User: The target is a stress-response A/B barrel domain-containing protein from Actinomycetota.

Target sequence: MLNHVVLMKFSDPGDAPVARDLLEGLKDRIGQIRELTVGLDTTGSALSYDLCLVTVHESADDLRGYQDHPAHLEVAGWIRPRLAARAVVDHES

Starting nanobody: QLQLVESGGGLVQAGGSMRLSCAASRNLFGLLMGWHRQAPGKQRELVAKIGARSADYADSVKGRFTISRDNTKNTVYLQMNSLKVEDTAVYYCAARGLFTGENYWGQGTQVTVSS

A model of the two together, with the target as the first chain:
Amino acid sequence: MLNHVVLMKFSDPGDAPVARDLLEGLKDRIGQIRELTVGLDTTGSALSYDLCLVTVHESADDLRGYQDHPAHLEVAGWIRPRLAARAVVDHES
Amino acid sequence: QLQLVESGGGLVQAGGSMRLSCAASRNLFGLLMGWHRQAPGKQRELVAKIGARSADYADSVKGRFTISRDNTKNTVYLQMNSLKVEDTAVYYCAARGLFTGENYWGQGTQVTVSS
């Protein structure tokens, strides 16, 4: 299983809950997602990001299909201009 | 663009239960759905809201009310248990378009809780 882990920091922290709701809407619309979880940061330290997304996929092809899906492109199009920082780790489990 | 229609309101005795329904004219993707209420002489207040997977409640209804959504029916529900006379109000379904920030309201359904 391929785990796609994304940390997001928003220019306006108030956008993080909106992004969470948009991202959570993808699970039922994109068949290439085996699991999807979104967490909002609760500690707010100097090193904290605002949001953590974890998606689980059967393969790299499924991850690519998820990322190219029209619903994902729409959500990503809303999120990207609102980000101050983004980090990604893709790992097998 | 988006129409919201509430149903299920009416008269109920204190301690009773009631379920409200809100039918949306389109799928719920990209919508934050919710219920507000307005009692006579009071300001409209948030009761509950629900995104795709998570819900939030006003303190006055926690443990008694449950919001849920059925994306296949484009419908949101408010299950109201242990009703109190102070829950008497007009209940409004609301939606916020997450991409646009636009707000939409239904026309409301009366809930009356008698002692």
């Amino acid at each position: 299983m391929l785990n796609h882990v994304v940390l997001m920091k928003f220019s306006d922290p108030g956008d993080a809950p909106v992004a969470r709701d948009l991202l959570e809407g993808l699970k039922d619309r994109i068949g290439q997602i085996r699991e999807l979880t979104v967490g909002l940061d609760t500690t707010g330290s100097a090193l904290s990001y605002d949001l953590c997304l974890v998606t689980v996929h059967e393969s790299a092809d499924d991850l690519r299909g998820y990322q190219d899906h029209p619903a994902h492109l729409e959500v990503a199009g809303w999120i990207r201009p609102r980000l101050a920082a983004r980090a990604v780790v893709d790992h097998e489990s | 663009q988006l129409q919201l229609v509430e149903s299920g309101g009416g008269l109920v005795q204190a301690g009773g239960s009631m379920r409200l329904s809100c039918a949306a004219s389109r799928n719920l993707f990209g919508l934050l759905m919710g219920w507000h209420r307005q009692a006579p002489g009071k300001q409209r207040e948030l009761v509950a809201k629900i995104g795709a997977r998570s819900a939030d409640y006003a303190d006055s209804v926690k443990g008694r009310f449950t919001i849920s959504r059925d994306n296949t029916k484009n419908t949101v529900y408010l299950q109201m248990n242990s009703l109190k006379v102070e829950d008497t109000a007009v209940y409004y379904c609301a939606a916020r378009g997450l991409f646009t920030g636009e707000n939409y309201w239904g026309q409301g359904t009366q809930v009356t809780v008698s002692s």

Where does the nanobody sit?

Reply: On a helical surface, where the target's hydrophobic Val18, Leu22, Val75 and Trp78 lie beside charged Asp21, Glu24, Arg29 and Glu74. Structures and binding outcomes alike are computed from models, not measured. Numbering runs sequentially along each chain.

User: Binder Gly51, in CDR2, grazes target Asp21. Is alanine in place of Gly51 an improvement?

Reply: No, it's predicted to be a large step backward. No reliable pose emerges; this version of the binder may need glycine's small size or flexibility there.

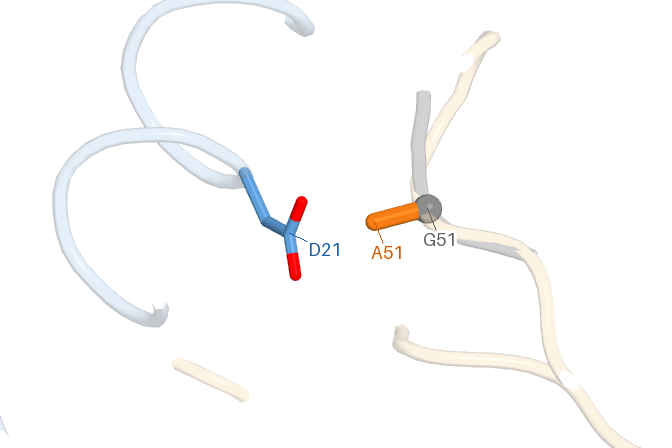
Alanine (orange) in place of Gly51 (gray), overlaid on the earlier pose, with target Asp21 in blue. Each close-up shows one of several predicted models, with close polar atoms joined by dashes; some don't hold up in repeat predictions, and the text doesn't count them.

User: Binder Phe29, in CDR1, touches target Gly25, Leu26, Arg29 and Val75; Phe99, in CDR3, touches target Leu22, Glu74, Val75 and Trp78. Is binding enhanced by histidine in place of Phe29 plus leucine in place of Phe99?

Reply: No, predicted binding is essentially unaltered, so the start remains the running best. The pose shifts: His29 hydrogen-bonds to target Asp21, while Leu99 keeps phenylalanine's partners. New polar contacts may offset lost packing.

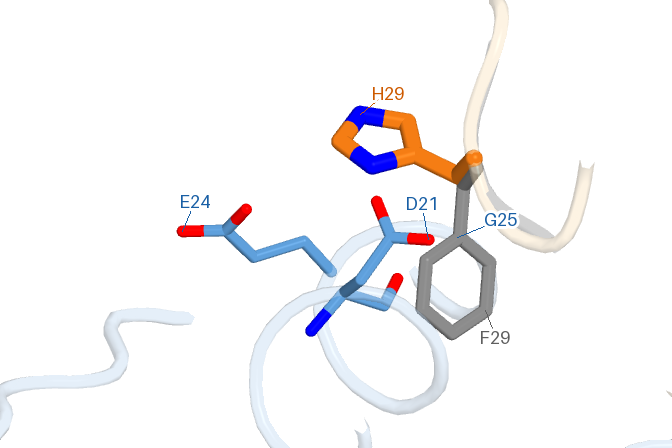
Histidine in place of Phe29, with the old binder overlaid on the new pose, near target Asp21, Glu24 and Gly25.

User: Is lysine in place of Gly51, beside target Asp21, better, worse or the same?

Reply: Far worse, by prediction, with no dependable pose. Despite the nearby negative charge, lysine may be too long to fit.

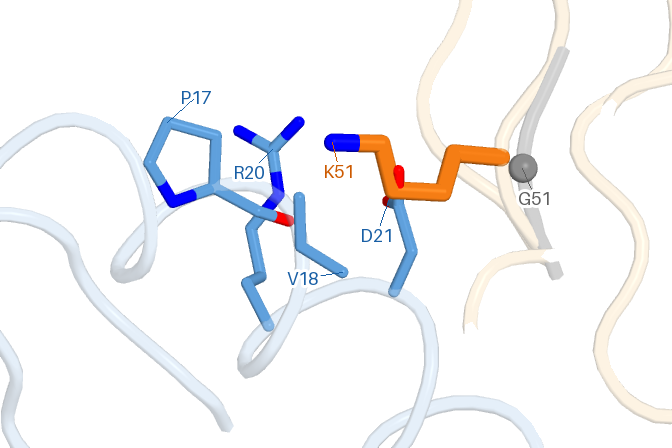
Lysine in place of Gly51, overlaid on the earlier pose, near target Val18, Arg20 and Asp21.

User: Binder Ala52 rests against target Glu24. How does tyrosine in place of Ala52 compare in affinity?

Reply: It's predicted to fall short of the running best. Its placement is uncertain; the ring may be too bulky.

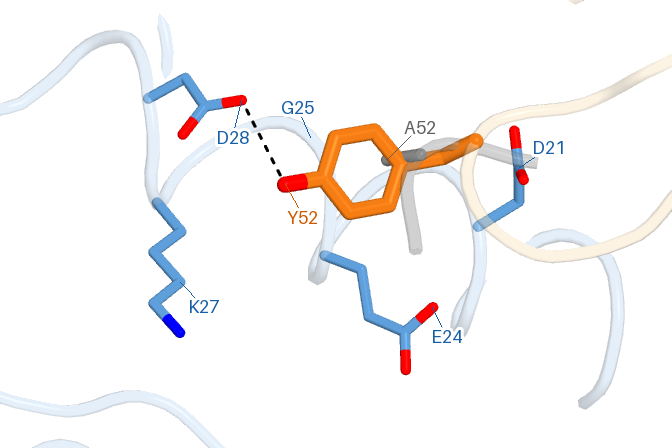
Tyrosine in place of Ala52, near target Asp21, Glu24 and Asp28.

User: Binder Leu98 packs against target Val18 and Leu22. Is aspartate in place of Leu98 an improvement?

Reply: No, it's a large computed step backward, without a convincing pose. Burying a charge against those hydrophobic residues is probably costly.

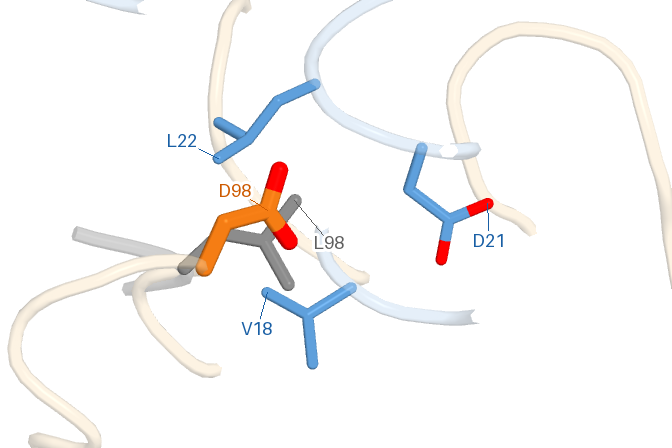
Aspartate in place of Leu98, overlaid on the earlier pose, near target Val18, Asp21 and Leu22.

User: Does valine in place of Phe99, which contacts target Leu22, Glu74, Val75 and Trp78, enhance binding?

Reply: No, predicted binding is greatly diminished, and the pose is unresolved. Leucine is tolerated here in the double mutant, so valine may be too short.

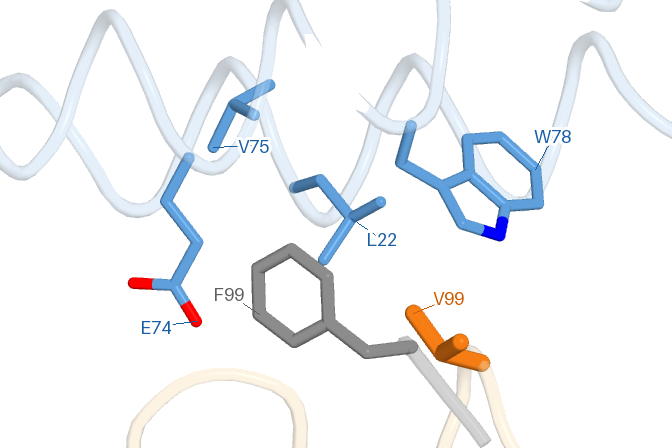
Valine in place of Phe99, near target Leu22, Glu74, Val75 and Trp78.

User: Binder Ala55, in CDR2, has no consistent target contact. Is threonine in place of Ala55 better, worse or the same?

Reply: Better, by prediction, and it becomes the running best. Thr55 makes no lasting contact either, so contacts don't explain the gain.

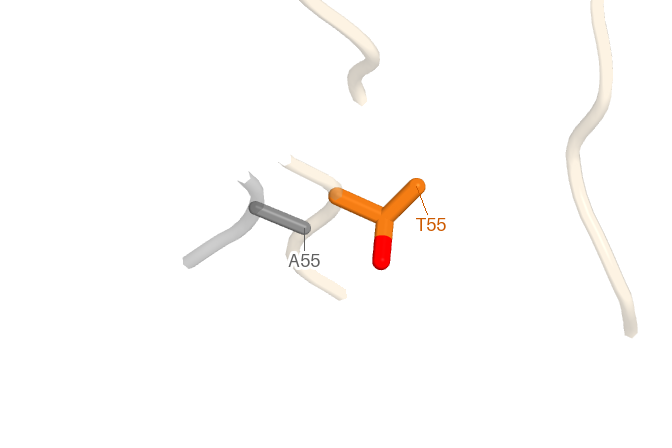
Threonine in place of Ala55, with no target residue close enough to draw.

User: Binder Phe29 now also touches target Ala71, while binder Arg53 meets target Glu24 and hydrogen-bonds to target Leu36's backbone. How does arginine in place of Phe29 plus tyrosine in place of Arg53 compare?

Reply: It falls far short in the predictions, with no trustworthy pose. Arginine may suit phenylalanine's largely nonpolar site poorly, but either swap could be responsible.

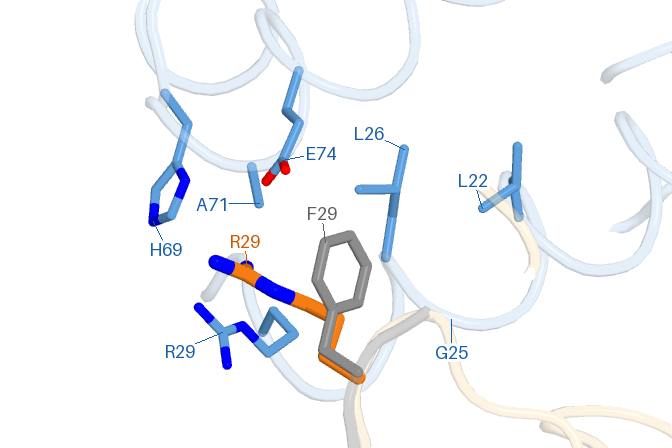
Arginine in place of Phe29, overlaid on the earlier pose, near target Gly25, Leu26, Arg29 and Ala71.

User: Binder Leu98 now touches target Val18, Asp21 and Leu22. Is lysine in place of Leu98 an improvement?

Reply: No, it's a large predicted step backward, with no settled pose. Both charges fare badly here, suggesting that hydrophobic packing is what matters.

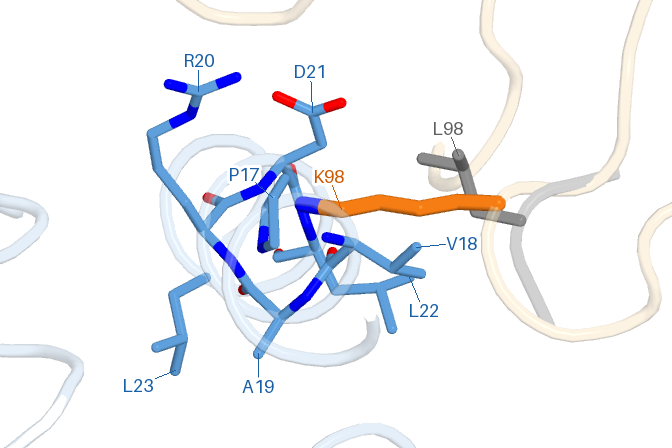
Lysine in place of Leu98, overlaid on the earlier pose, near target Val18, Asp21 and Leu22.

User: With Thr55 present, binder Gly51 has no consistent target contact. Does alanine in place of Gly51 enhance binding here?

Reply: No, modelled binding is sharply diminished. No reliable pose appears; this loop may still depend on glycine's flexibility.

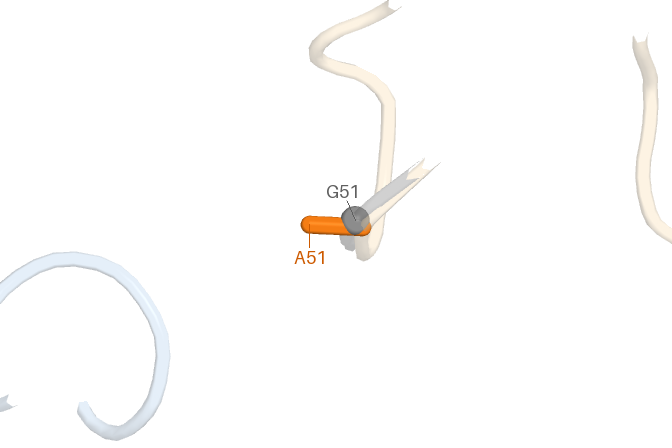
Alanine in place of Gly51, overlaid on the earlier pose, with no target residue close enough to draw.

User: Binder Arg53 contacts target Glu24 and Leu36, while Gly97, in CDR3, has no regular target partner. Is lysine in place of Arg53 plus aspartate in place of Gly97 better, worse or the same?

Reply: Better in the predictions, so both join Thr55 in the running best. Lys53 stays against target Glu24 but lacks the Leu36 hydrogen bond, and Asp97 gains no stable contact. That doesn't explain the improvement, and neither swap can be credited alone.

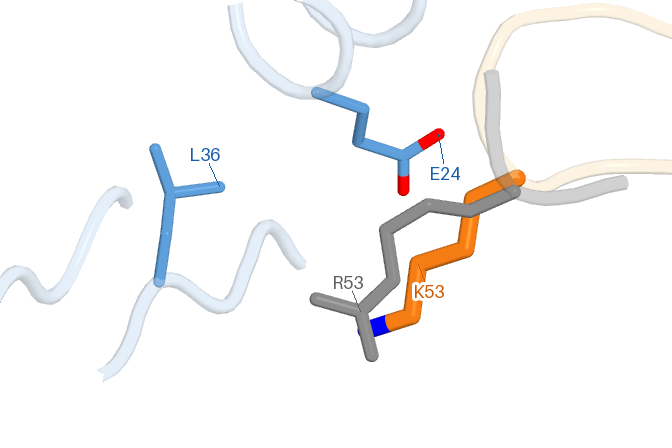
Lysine in place of Arg53, near target Glu24 and Leu36.

User: Binder Gly30, in CDR1, brushes target Leu22. How does phenylalanine in place of Gly30 compare?

Reply: Its predicted affinity falls short. The ring meets target Leu22, Gly25 and Val75, and binder Ser54 gains hydrogen bonds to target Glu24. However, binder Phe29 loses target Gly25, Leu26 and Ala71, suggesting that the neighboring rings compete for space.

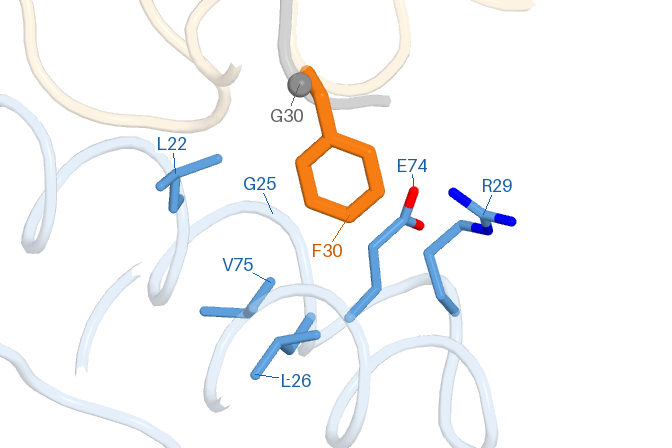
Phenylalanine in place of Gly30, near target Leu22, Gly25 and Val75.

User: Is tyrosine in place of Gly30, at that same spot by target Leu22, an improvement?

Reply: No, it's a large predicted step backward. Tyr30 touches target Leu22 and hydrogen-bonds to target Arg29 and Glu74, and binder Ser54 again bonds to target Glu24. Binder Phe29 loses target Leu26, Ala71 and Val75, which probably outweighs those gains.

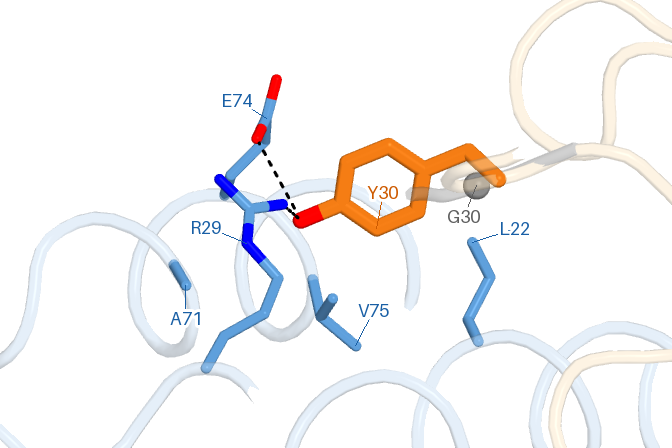
Tyrosine in place of Gly30, near target Leu22, Arg29 and Glu74.

User: Binder Phe29 nestles among target Gly25, Leu26, Arg29, Ala71 and Val75. Does glutamine in place of Phe29 enhance binding?

Reply: No, computed binding is greatly diminished, with no clear pose. A flexible polar amide probably cannot replace the ring's packing.

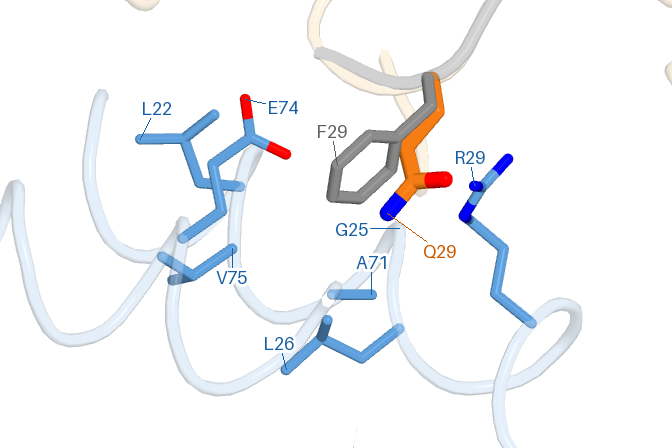
Glutamine in place of Phe29, overlaid on the earlier pose, near target Leu26, Ala71 and Val75.

User: Binder Phe29 occupies that site, while Phe99 adds a backbone hydrogen bond with target Trp78 to its usual packing. Is tryptophan in place of Phe29 plus histidine in place of Phe99 better, worse or the same?

Reply: Far worse, by prediction, and its placement is uncertain. Tryptophan may be too large or histidine too polar; this mutant cannot separate the two.

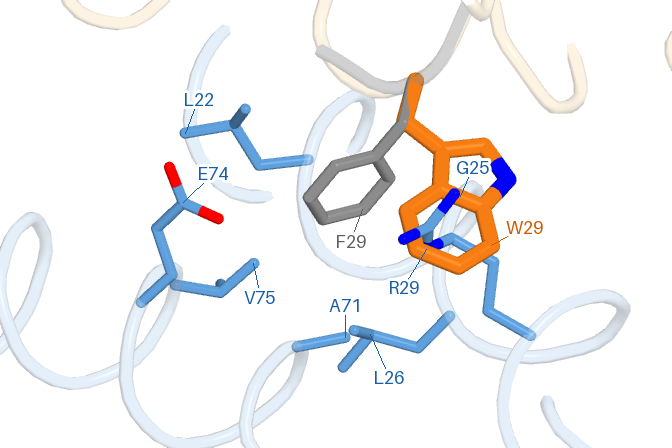
Tryptophan in place of Phe29, overlaid on the earlier pose, near target Leu26, Ala71 and Val75.

User: In the running best, with Lys53, Thr55 and Asp97, Gly51 has no consistent target contact. How does alanine in place of Gly51 compare here?

Reply: It's predicted to outperform the running best, and is kept. Ala51 packs against target Asp21. Since this swap fares badly in both earlier settings, Lys53, Asp97 or both may alter the loops so that a methyl group fits.

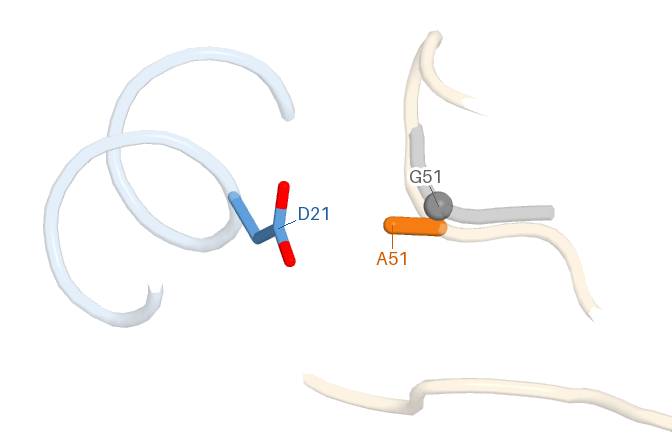
Alanine in place of Gly51, near target Asp21.

User: Binder Lys53 touches target Glu24, and Phe99 lies against target Leu22, Glu74, Val75 and Trp78. Is asparagine in place of Lys53 plus histidine in place of Phe99 an improvement?

Reply: No, it's a large predicted step backward, without a dependable pose. Both His99 mutants fare badly, hinting that polarity is unwelcome there, though neither isolates it. Losing the positive charge beside target Glu24 may also hurt.

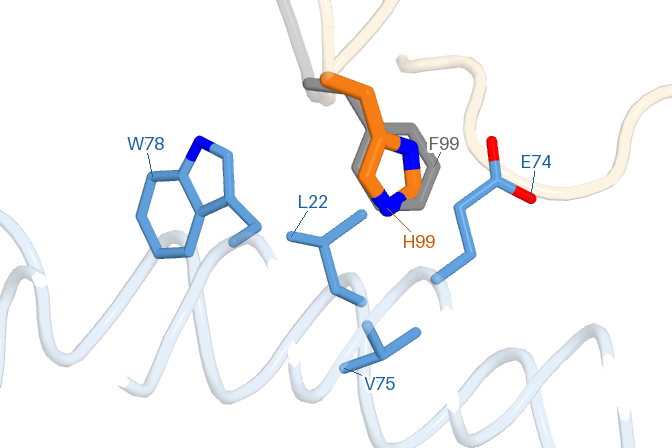
Histidine in place of Phe99, overlaid on the earlier pose, near target Leu22, Glu74, Val75 and Trp78.

User: Which design is best overall?

Reply: The one with alanine in place of Gly51, lysine in place of Arg53, threonine in place of Ala55 and aspartate in place of Gly97. It's predicted to bind far better than the start, with a confidently modelled interface.

Its sequence: QLQLVESGGGLVQAGGSMRLSCAASRNLFGLLMGWHRQAPGKQRELVAKIAAKSTDYADSVKGRFTISRDNTKNTVYLQMNSLKVEDTAVYYCAARDLFTGENYWGQGTQVTVSS

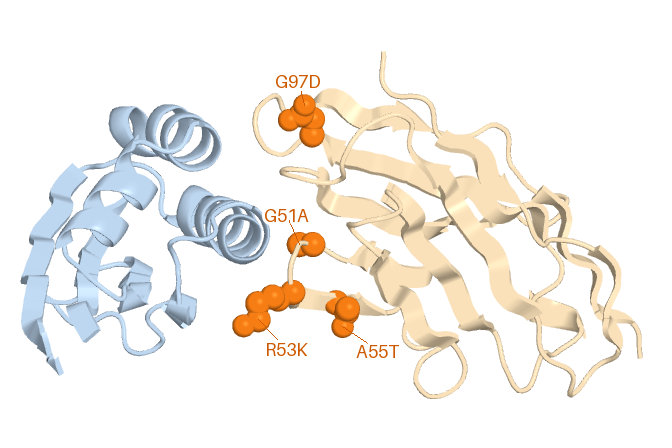
The final complex, with the target pale blue, the binder pale orange and side chains that differ from the start as orange spheres.

User: What does this target want from a binder?

Reply: The predictions favor three hydrophobic anchors: Phe29 against target Leu26, Ala71 and Val75; Leu98 against target Val18 and Leu22; and Phe99 against target Leu22, Val75 and Trp78. His29 paired with Leu99 is tolerated in a shifted pose, without gain.

Along the target's acidic Asp21 and Glu24, they favor a small Ala52, a positively charged residue at 53 and a hydrogen-bonding Ser54. Thr55 and the Lys53–Asp97 pair help for reasons the contacts don't reveal, and Ala51 helps only once that pair is present.

They disfavor charge at binder position 98, valine and possibly histidine at 99, glutamine at 29, and bulky side chains at 30, 51 or 52. Extra contacts appear to be a poor trade when they displace Phe29 from its site.